Replacements in a nanobody modelled against a DUF2969 protein

The target is a DUF2969 domain-containing protein from Carnobacteriaceae.

Target sequence: MGKRNKQIEVEINETKKNTADYTELELVVRKKVIGKIMQKADGPISVEFKTGKKRTARSIDEGIQLIIEDYNLHDE

Starting nanobody, numbered sequentially along the chain: EVQLVESGGGVVQPGGSLRLSCAASGFTFSRSILYWYRQAAGIERELIASIRIRDRTAYADSVKGRFTISRDNSENTMYLQMNSLRAEDTGLYYCVKGSVIISDEGYEYNVWGQGTLVTVSS

Predicted starting complex, target first:
Amino acid sequence: MGKRNKQIEVEINETKKNTADYTELELVVRKKVIGKIMQKADGPISVEFKTGKKRTARSIDEGIQLIIEDYNLHDE
Amino acid sequence: EVQLVESGGGVVQPGGSLRLSCAASGFTFSRSILYWYRQAAGIERELIASIRIRDRTAYADSVKGRFTISRDNSENTMYLQMNSLRAEDTGLYYCVKGSVIISDEGYEYNVWGQGTLVTVSS
């Protein structure tokens, strides 16, 4: 638990499963996947947390925030 | 450490062409969502082009048909080919990587290069 200028990059990577009609993003911290965001075409946005729990999100940005919030609460 | 280093900016006459490069390191280049932004004096940064996996691209209307974004995953380098340049294309051009940075000050979006200056003048 640091008290100073610690910065953590959450990489946003597309997986090899991405196609024109399917978006799948992985959020990665220190080479470890902390969550996924999935959307078929213009359909519902699905978020999968590190635990495997899933829910929907209103936007990709909301999905990112939900995963980051989950990571902060349950970080390793 | 993520690094994004732009090059290829310069002075060119209207109607001319330039090719910008962005040398990248420290991340999985081929799976990242990458962008070019530009900023003219006194104006907010403008997203002008993006490139995603399988080279899916998108462009701002202001540059569509004149600019082409591309990348070479084997060289970890992204490019912006700029043709039919106009005075209004003058500005600082940034290479940008999709990310979220978590710090004591909150969340910041994207990682930015230092920019390369393009000047279109007669």
């Amino acid at each position: 638990m640091g008290k100073r200028n610690k910065q953590i990059e959450v990489e946003i990577n597309e997986t090899k499963k991405n196609t024109a009609d399917y978006t799948e993003l992985e959020l990665v911290v220190r080479k470890k996947v902390i969550g996924k965001i999935m959307q078929k075409a213009d359909g519902p946005i699905s978020v999968e947390f590190k635990t495997g729990k899933k829910r929907t999100a209103r936007s990709i940005d909301e999905g990112i925030q939900l995963i980051i919030e989950d990571y902060n609460l349950h970080d390793e | 450490e993520v690094q994004l280093v732009e090059s290829g900016g310069g002075v060119v006459q209207p109607g001319g062409s330039l090719r910008l490069s962005c040398a990248a390191s420290g991340f999985t280049f081929s799976r990242s969502i990458l962008y070019w932004y530009r900023q003219a004096a006194g104006i907010e940064r403008e997203l002008i082009a993006s490139i995603r996996i399988r080279d899916r691209t998108a462009y701002a209307d202001s540059v569509k048909g004149r600019f082409t974004i591309s990348r070479d995953n084997s060289e970890n380098t992204m490019y912006l080919q700029m043709n039919s340049l106009r005075a209004e294309d003058t500005g600082l051009y940034y290479c940008v990587k999709g990310s979220v940075i978590i710090s004591d000050e909150g969340y910041e979006y994207n990682v930015w290069g230092q920019g390369t200056l393009v000047t279109v003048s007669s």

All structures and effects on binding described here come from computational prediction, and none has been measured.

The first candidate, p.Ser99Ala, leaves the modelled interaction essentially unchanged. Ser99, in the binder's CDR3 loop, lies against target Glu9 and hydrogen-bonds to it, whereas alanine only grazes that strand. The hydroxyl therefore seems dispensable. The starting design remains the parent sequence, the best so far, from which the next candidate is made.

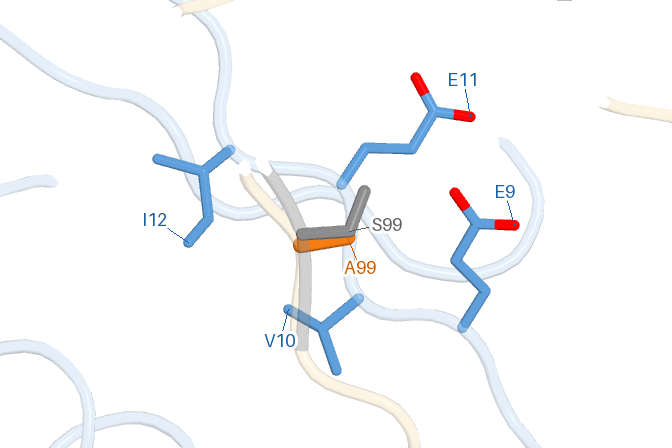
Binder p.Ser99Ala near target Glu9 to Ile12, with the old side chain in gray, the new one in orange and target residues in blue. In every panel, a dashed line is a polar contact in that particular model; some don't hold up in repeat predictions, and the text doesn't count them.

The combination p.Ile53Tyr/p.Arg54Asn/p.Ser103Gln is computed to be roughly neutral and is not kept. In CDR2, Tyr53 stays on target Glu14 but trades Asn18 for Lys16, while Asn54 gives up arginine's hydrogen bonds to the target backbone. Binder position 103 remains peripheral, and binder Tyr109 gains a hydrogen bond to target Gln65, so gains and losses may cancel.

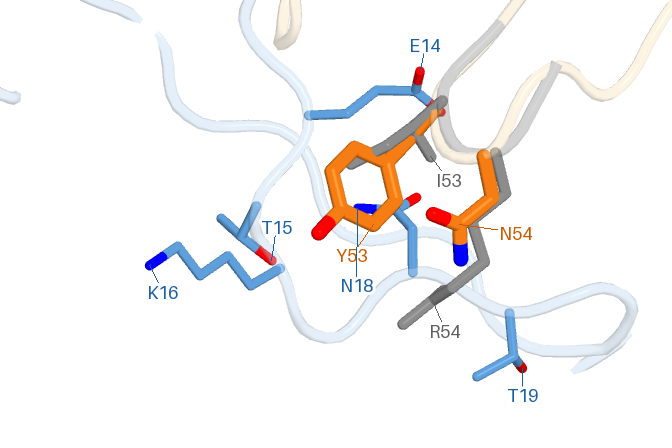
Binder p.Ile53Tyr/p.Arg54Asn beside target Glu14, Lys16 and Asn18.

With p.Arg52Thr/p.Ile53Arg/p.Ile101Leu, the modelled interaction gets much weaker. The nanobody can no longer be placed reliably, so its new contacts are unknown. In the parent sequence, Arg52 forms a salt bridge with target Glu14 that a short, neutral threonine could not supply, although either accompanying replacement may also matter.

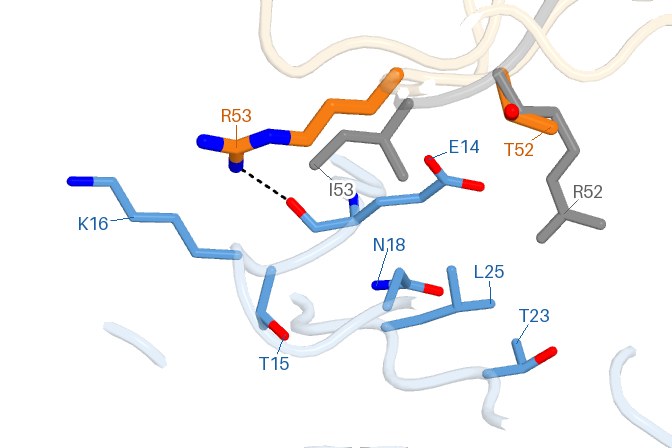
Binder p.Arg52Thr/p.Ile53Arg with target Glu14, Asn18, Thr23 and Leu25.

Next, p.Arg52Lys/p.Lys97Ile/p.Asp104Gly is computed to be strongly unfavorable, with no trustworthy binding geometry. Lysine preserves the charge at binder position 52, but isoleucine cannot reproduce the salt bridge from Lys97 to target Glu9. Binder Asp104 only brushes the target's N-terminus, though glycine there might loosen CDR3. These effects cannot be separated.

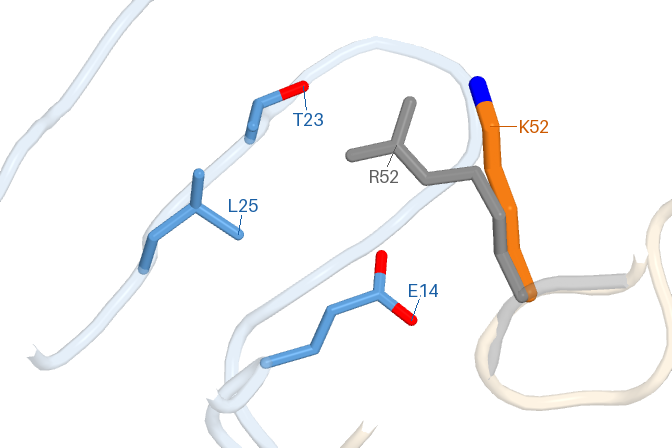
Binder p.Arg52Lys laid onto the parent sequence's pose, near target Glu14, Thr23 and Leu25.

The modelled interaction also weakens sharply with p.Arg31Asp/p.Arg56Lys/p.Ile101Leu, and the placement is uncertain. In the parent sequence, Arg31 of CDR1 pairs with target Glu26, and Arg56 of CDR2 reaches target Glu14 and Thr19. Aspartate could be repelled by this acidic surface, but the other two replacements may share the cost.

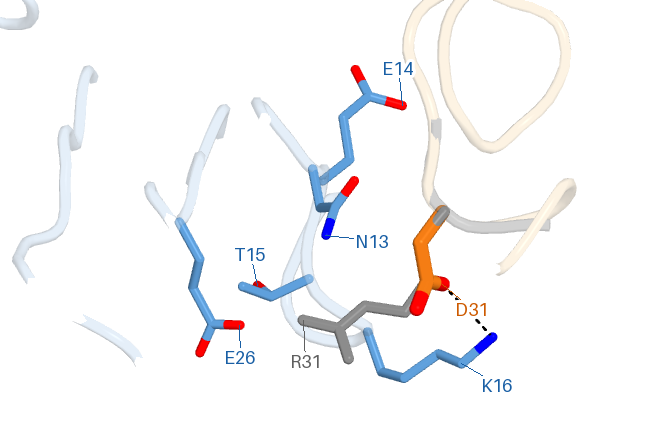
Binder p.Arg31Asp near target Asn13, Glu14 and Glu26.

For p.Ile53Val/p.Val100Leu/p.Ser103Gln, the computed effect is highly unfavorable, and no dependable complex emerges. Binder Val100 normally pairs its backbone with target Val10 and rests against Ile68 on the target helix. A longer leucine might disturb that fit, though it is not tested alone.

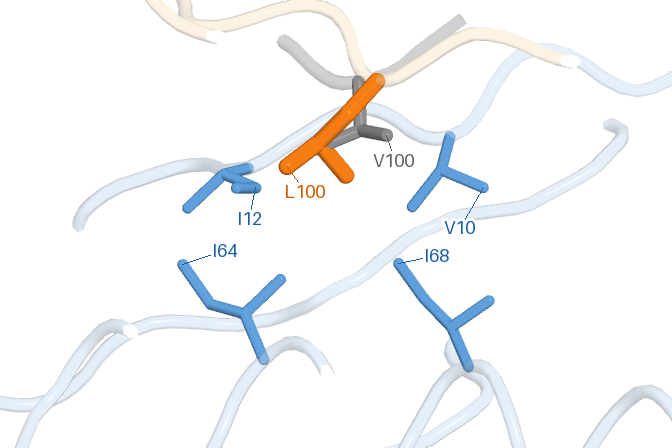
Binder p.Val100Leu among target Val10, Ile12, Ile64 and Ile68.

The single replacement p.Ile101Phe makes the modelled interaction much weaker. Binder Ile101 lies across target Gln7 and Glu9, between two binder residues that pair with the target strand through their backbones. The candidate has no reliable pose, but a plausible inference is that a rigid ring fits this stretch poorly.

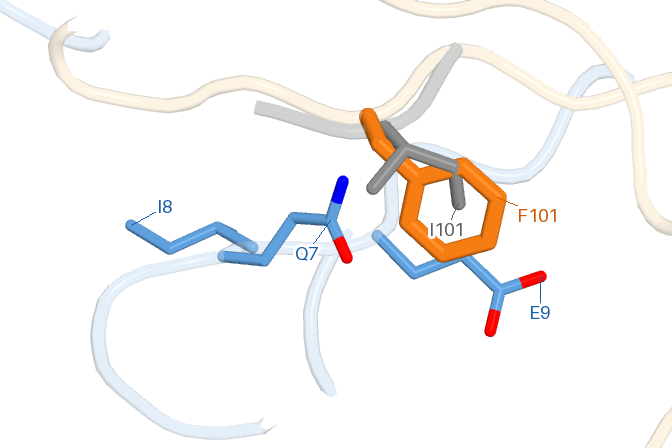
Binder p.Ile101Phe opposite target Gln7, Ile8 and Glu9.

Little changes in the modelled interaction with p.Arg31His, and the parent sequence stays. Histidine loses arginine's salt bridge to target Glu26, keeps the backbone pairing with target Glu14 and settles against the neighboring Asn13. That salt bridge appears to be optional.

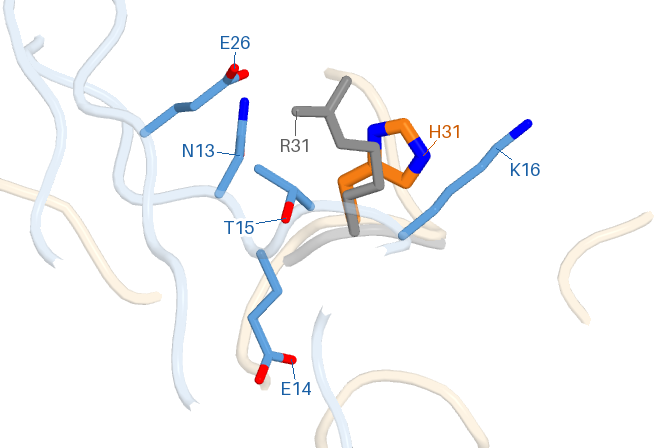
Binder p.Arg31His alongside target Asn13, Glu14 and Glu26.

The replacement p.Ile101Tyr is computed to be strongly unfavorable. As with phenylalanine, the packing on target Gln7 and Glu9 gives way to an uncertain placement. Adding a hydroxyl does not rescue the ring, which suggests a problem of size or shape.

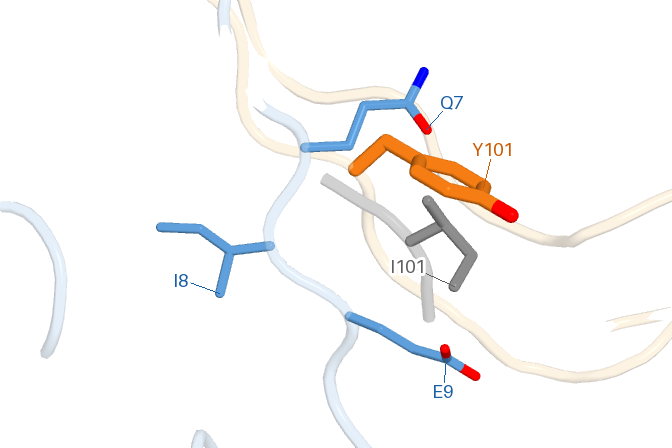
Binder p.Ile101Tyr opposite target Gln7, Ile8 and Glu9.

With p.Ser99Tyr, the modelled interaction gets far weaker and the pose is unresolved. Since alanine is tolerated here, losing serine's hydrogen bond to target Glu9 is an unlikely explanation. More probably, tyrosine is too bulky to sit so close to the target strand.

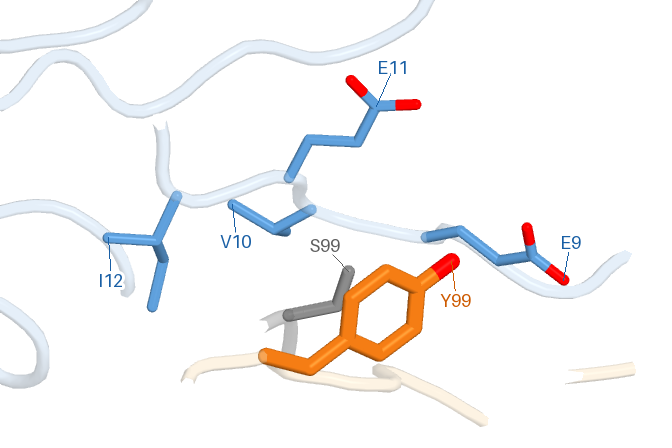
Binder p.Ser99Tyr near target Glu9 to Ile12.

The replacement p.Gly98Leu is computed to be favorable and enters the parent sequence. Glycine, lacking a side chain, scarcely reaches target Ile12, whereas leucine packs against it, probably burying hydrophobic surface. Next door, binder Ser99 gains a hydrogen bond to the backbone of target Val10. Adjacent CDR3 positions can thus respond very differently to added bulk.

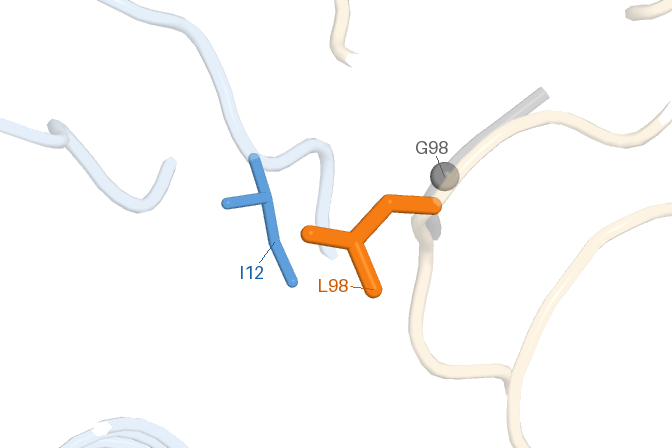
Binder p.Gly98Leu beside target Ile12.

On this background, p.Ile53His/p.Arg54Ser/p.Tyr109Trp strengthens the modelled interaction, and all three replacements are carried forward. His53 preserves isoleucine's contacts with target Glu14 and Asn18, while Ser54 lets go of the target loop. In CDR3, Trp109 exchanges tyrosine's hydrogen bond to target Gln65 for packing across Asp61, Ile64 and Gln65 of the target. The broad indole ring is a plausible source of the gain, but its effect is not isolated.

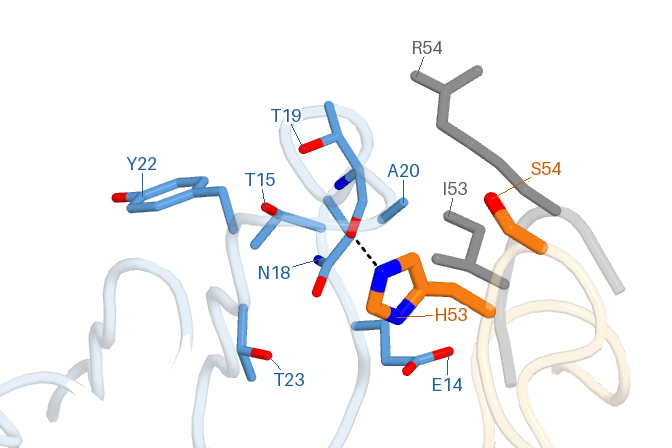
Binder p.Ile53His/p.Arg54Ser near target Glu14, Asn18 and Thr19.

The candidate p.Arg31Met/p.Ile102Lys/p.Tyr107Arg is computed to be unfavorable. Met31 loses the salt bridge to target Glu26, a loss tolerated earlier. Lys102 keeps its backbone pairing and hydrogen-bonds to target Asn72, but gives up isoleucine's packing on target Val10 and Ile68. Arg107 trades a hydrogen bond to target Asn72 for a salt bridge to target Glu69. The new polar contacts may not repay the lost hydrophobic packing.

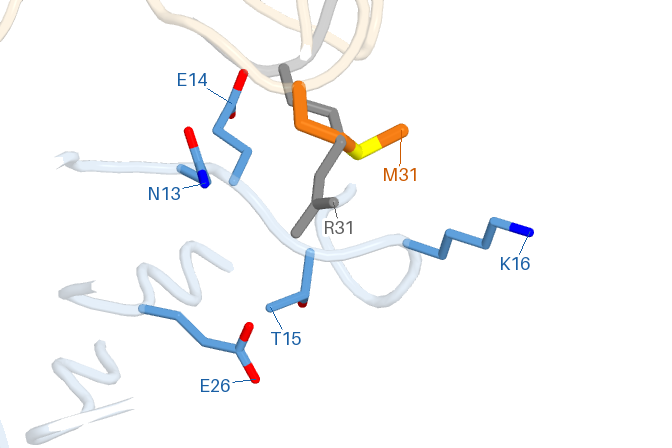
Binder p.Arg31Met with target Asn13, Glu14 and Glu26.

A much weaker modelled interaction follows p.His53Ile/p.Tyr107Arg/p.Trp109Tyr. Ile53 makes the same contacts as histidine, and Arg107 again pairs with target Glu69, but Tyr109 finds no lasting contact where tryptophan lay along the target helix. This points toward binder positions 107 and 109 without settling the share of each.

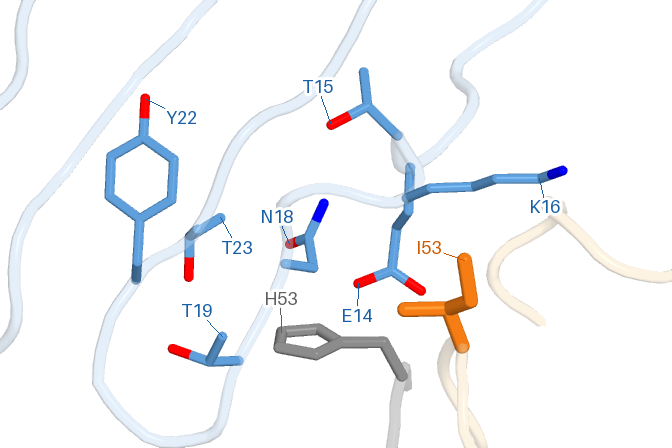
Binder p.His53Ile near target Glu14, Asn18 and Thr19.

The computed effect of p.Val100Ala/p.Ile101Leu/p.Tyr107Val is strongly unfavorable. Ala100 retains its backbone pairing but no longer reaches target Ile68, Val107 cannot hydrogen-bond to target Asn72, and Leu101 keeps isoleucine's partners. Elsewhere, binder Lys97 and Ser99 lose their polar links to target Glu9, and Trp109 leaves target Asp61. Shrinking the side chains that face the helix may shift much of CDR3.

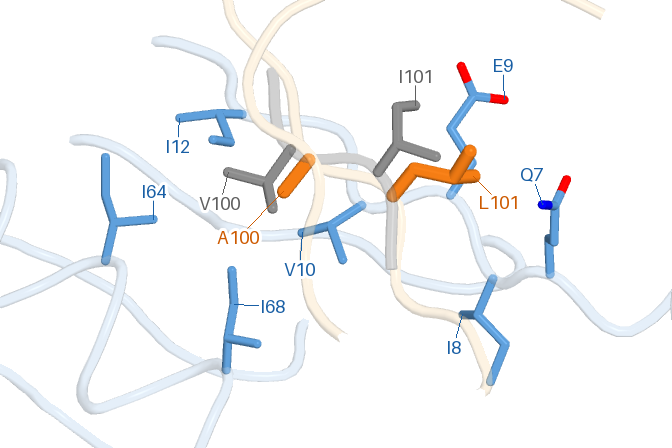
Binder p.Val100Ala/p.Ile101Leu with target Gln7, Glu9, Val10 and Ile68.

With p.Arg52Asn/p.Ile102Gln/p.Ser103Tyr, the modelled interaction weakens greatly. Asn52 offers target Glu14 a neutral hydrogen bond in place of a salt bridge. Gln102 moves its side-chain contacts from target Val10 and Ile68 to Ile8 and Asn72, while binder Tyr107 loses its own bond to that asparagine. New packing of Tyr103 on target Gln7 apparently does not compensate.

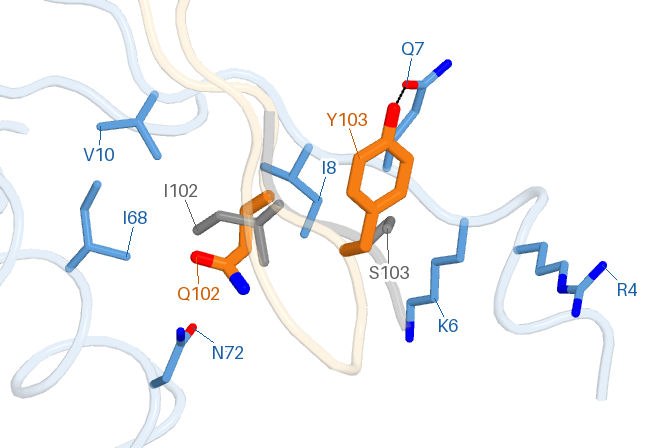
Binder p.Ile102Gln/p.Ser103Tyr among target Gln7, Ile8, Val10, Ile68 and Asn72.

The combination p.Arg31Lys/p.Ser32Lys/p.Ser99Ala is computed to be favorable and is kept. Lys31 retains the backbone pairing with target Glu14 but not the bridge to Glu26. Where binder Ser32 made only glancing contact, Lys32 forms a salt bridge with target Glu11 and a hydrogen bond with target Asn13. Ala99 rests on target Glu9 without serine's hydrogen bonds, and Gln3 of the binder framework now bonds to that glutamate. Engaging another acidic residue may explain the gain, though Lys32 is not tested alone.

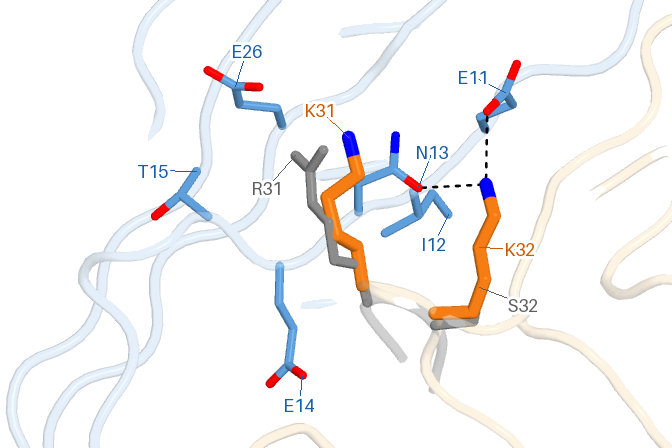
Binder p.Arg31Lys/p.Ser32Lys beside target Glu11, Asn13, Glu14 and Glu26.

This candidate is the best overall, with a confidently predicted interface and a modelled interaction far stronger than at the start. It carries p.Arg31Lys/p.Ser32Lys/p.Ile53His/p.Arg54Ser/p.Gly98Leu/p.Ser99Ala/p.Tyr109Trp.

Final sequence: EVQLVESGGGVVQPGGSLRLSCAASGFTFSKKILYWYRQAAGIERELIASIRHSDRTAYADSVKGRFTISRDNSENTMYLQMNSLRAEDTGLYYCVKLAVIISDEGYEWNVWGQGTLVTVSS

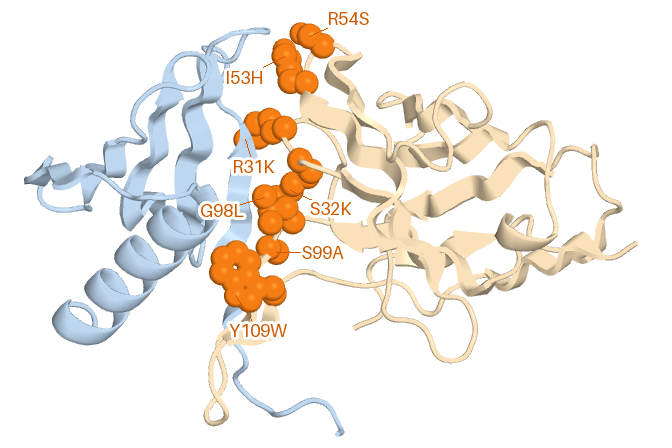
The whole final complex, with the target in pale blue, the binder in pale orange and side chains that differ from the start as orange spheres.

The predictions favor a binder that pairs its backbone with the target's Ile8 to Glu14 strand, through binder positions 31, 100 and 102, and surrounds that pairing with hydrophobic packing. Binder Leu98 covers target Ile12, binder Val100, Ile102 and Tyr107 gather around target Ile68, and binder Trp109 lies on target Asp61 and Ile64. They also favor positive side chains opposite the strand's glutamates, with binder Lys97, Lys32 and Arg52 meeting target Glu9, Glu11 and Glu14, respectively. Binder position 99 does best small and position 101 as isoleucine, while positions 31, 53 and 54 accept some variety.

The clearest thing to avoid is an aromatic ring at binder position 99 or 101, where single replacements sharply weaken predicted binding. With less certainty, because the evidence comes from combinations, the predictions also argue against an acid at binder position 31, a polar side chain at 102, resizing Val100, or giving up Arg52, Lys97, Tyr107 or Trp109.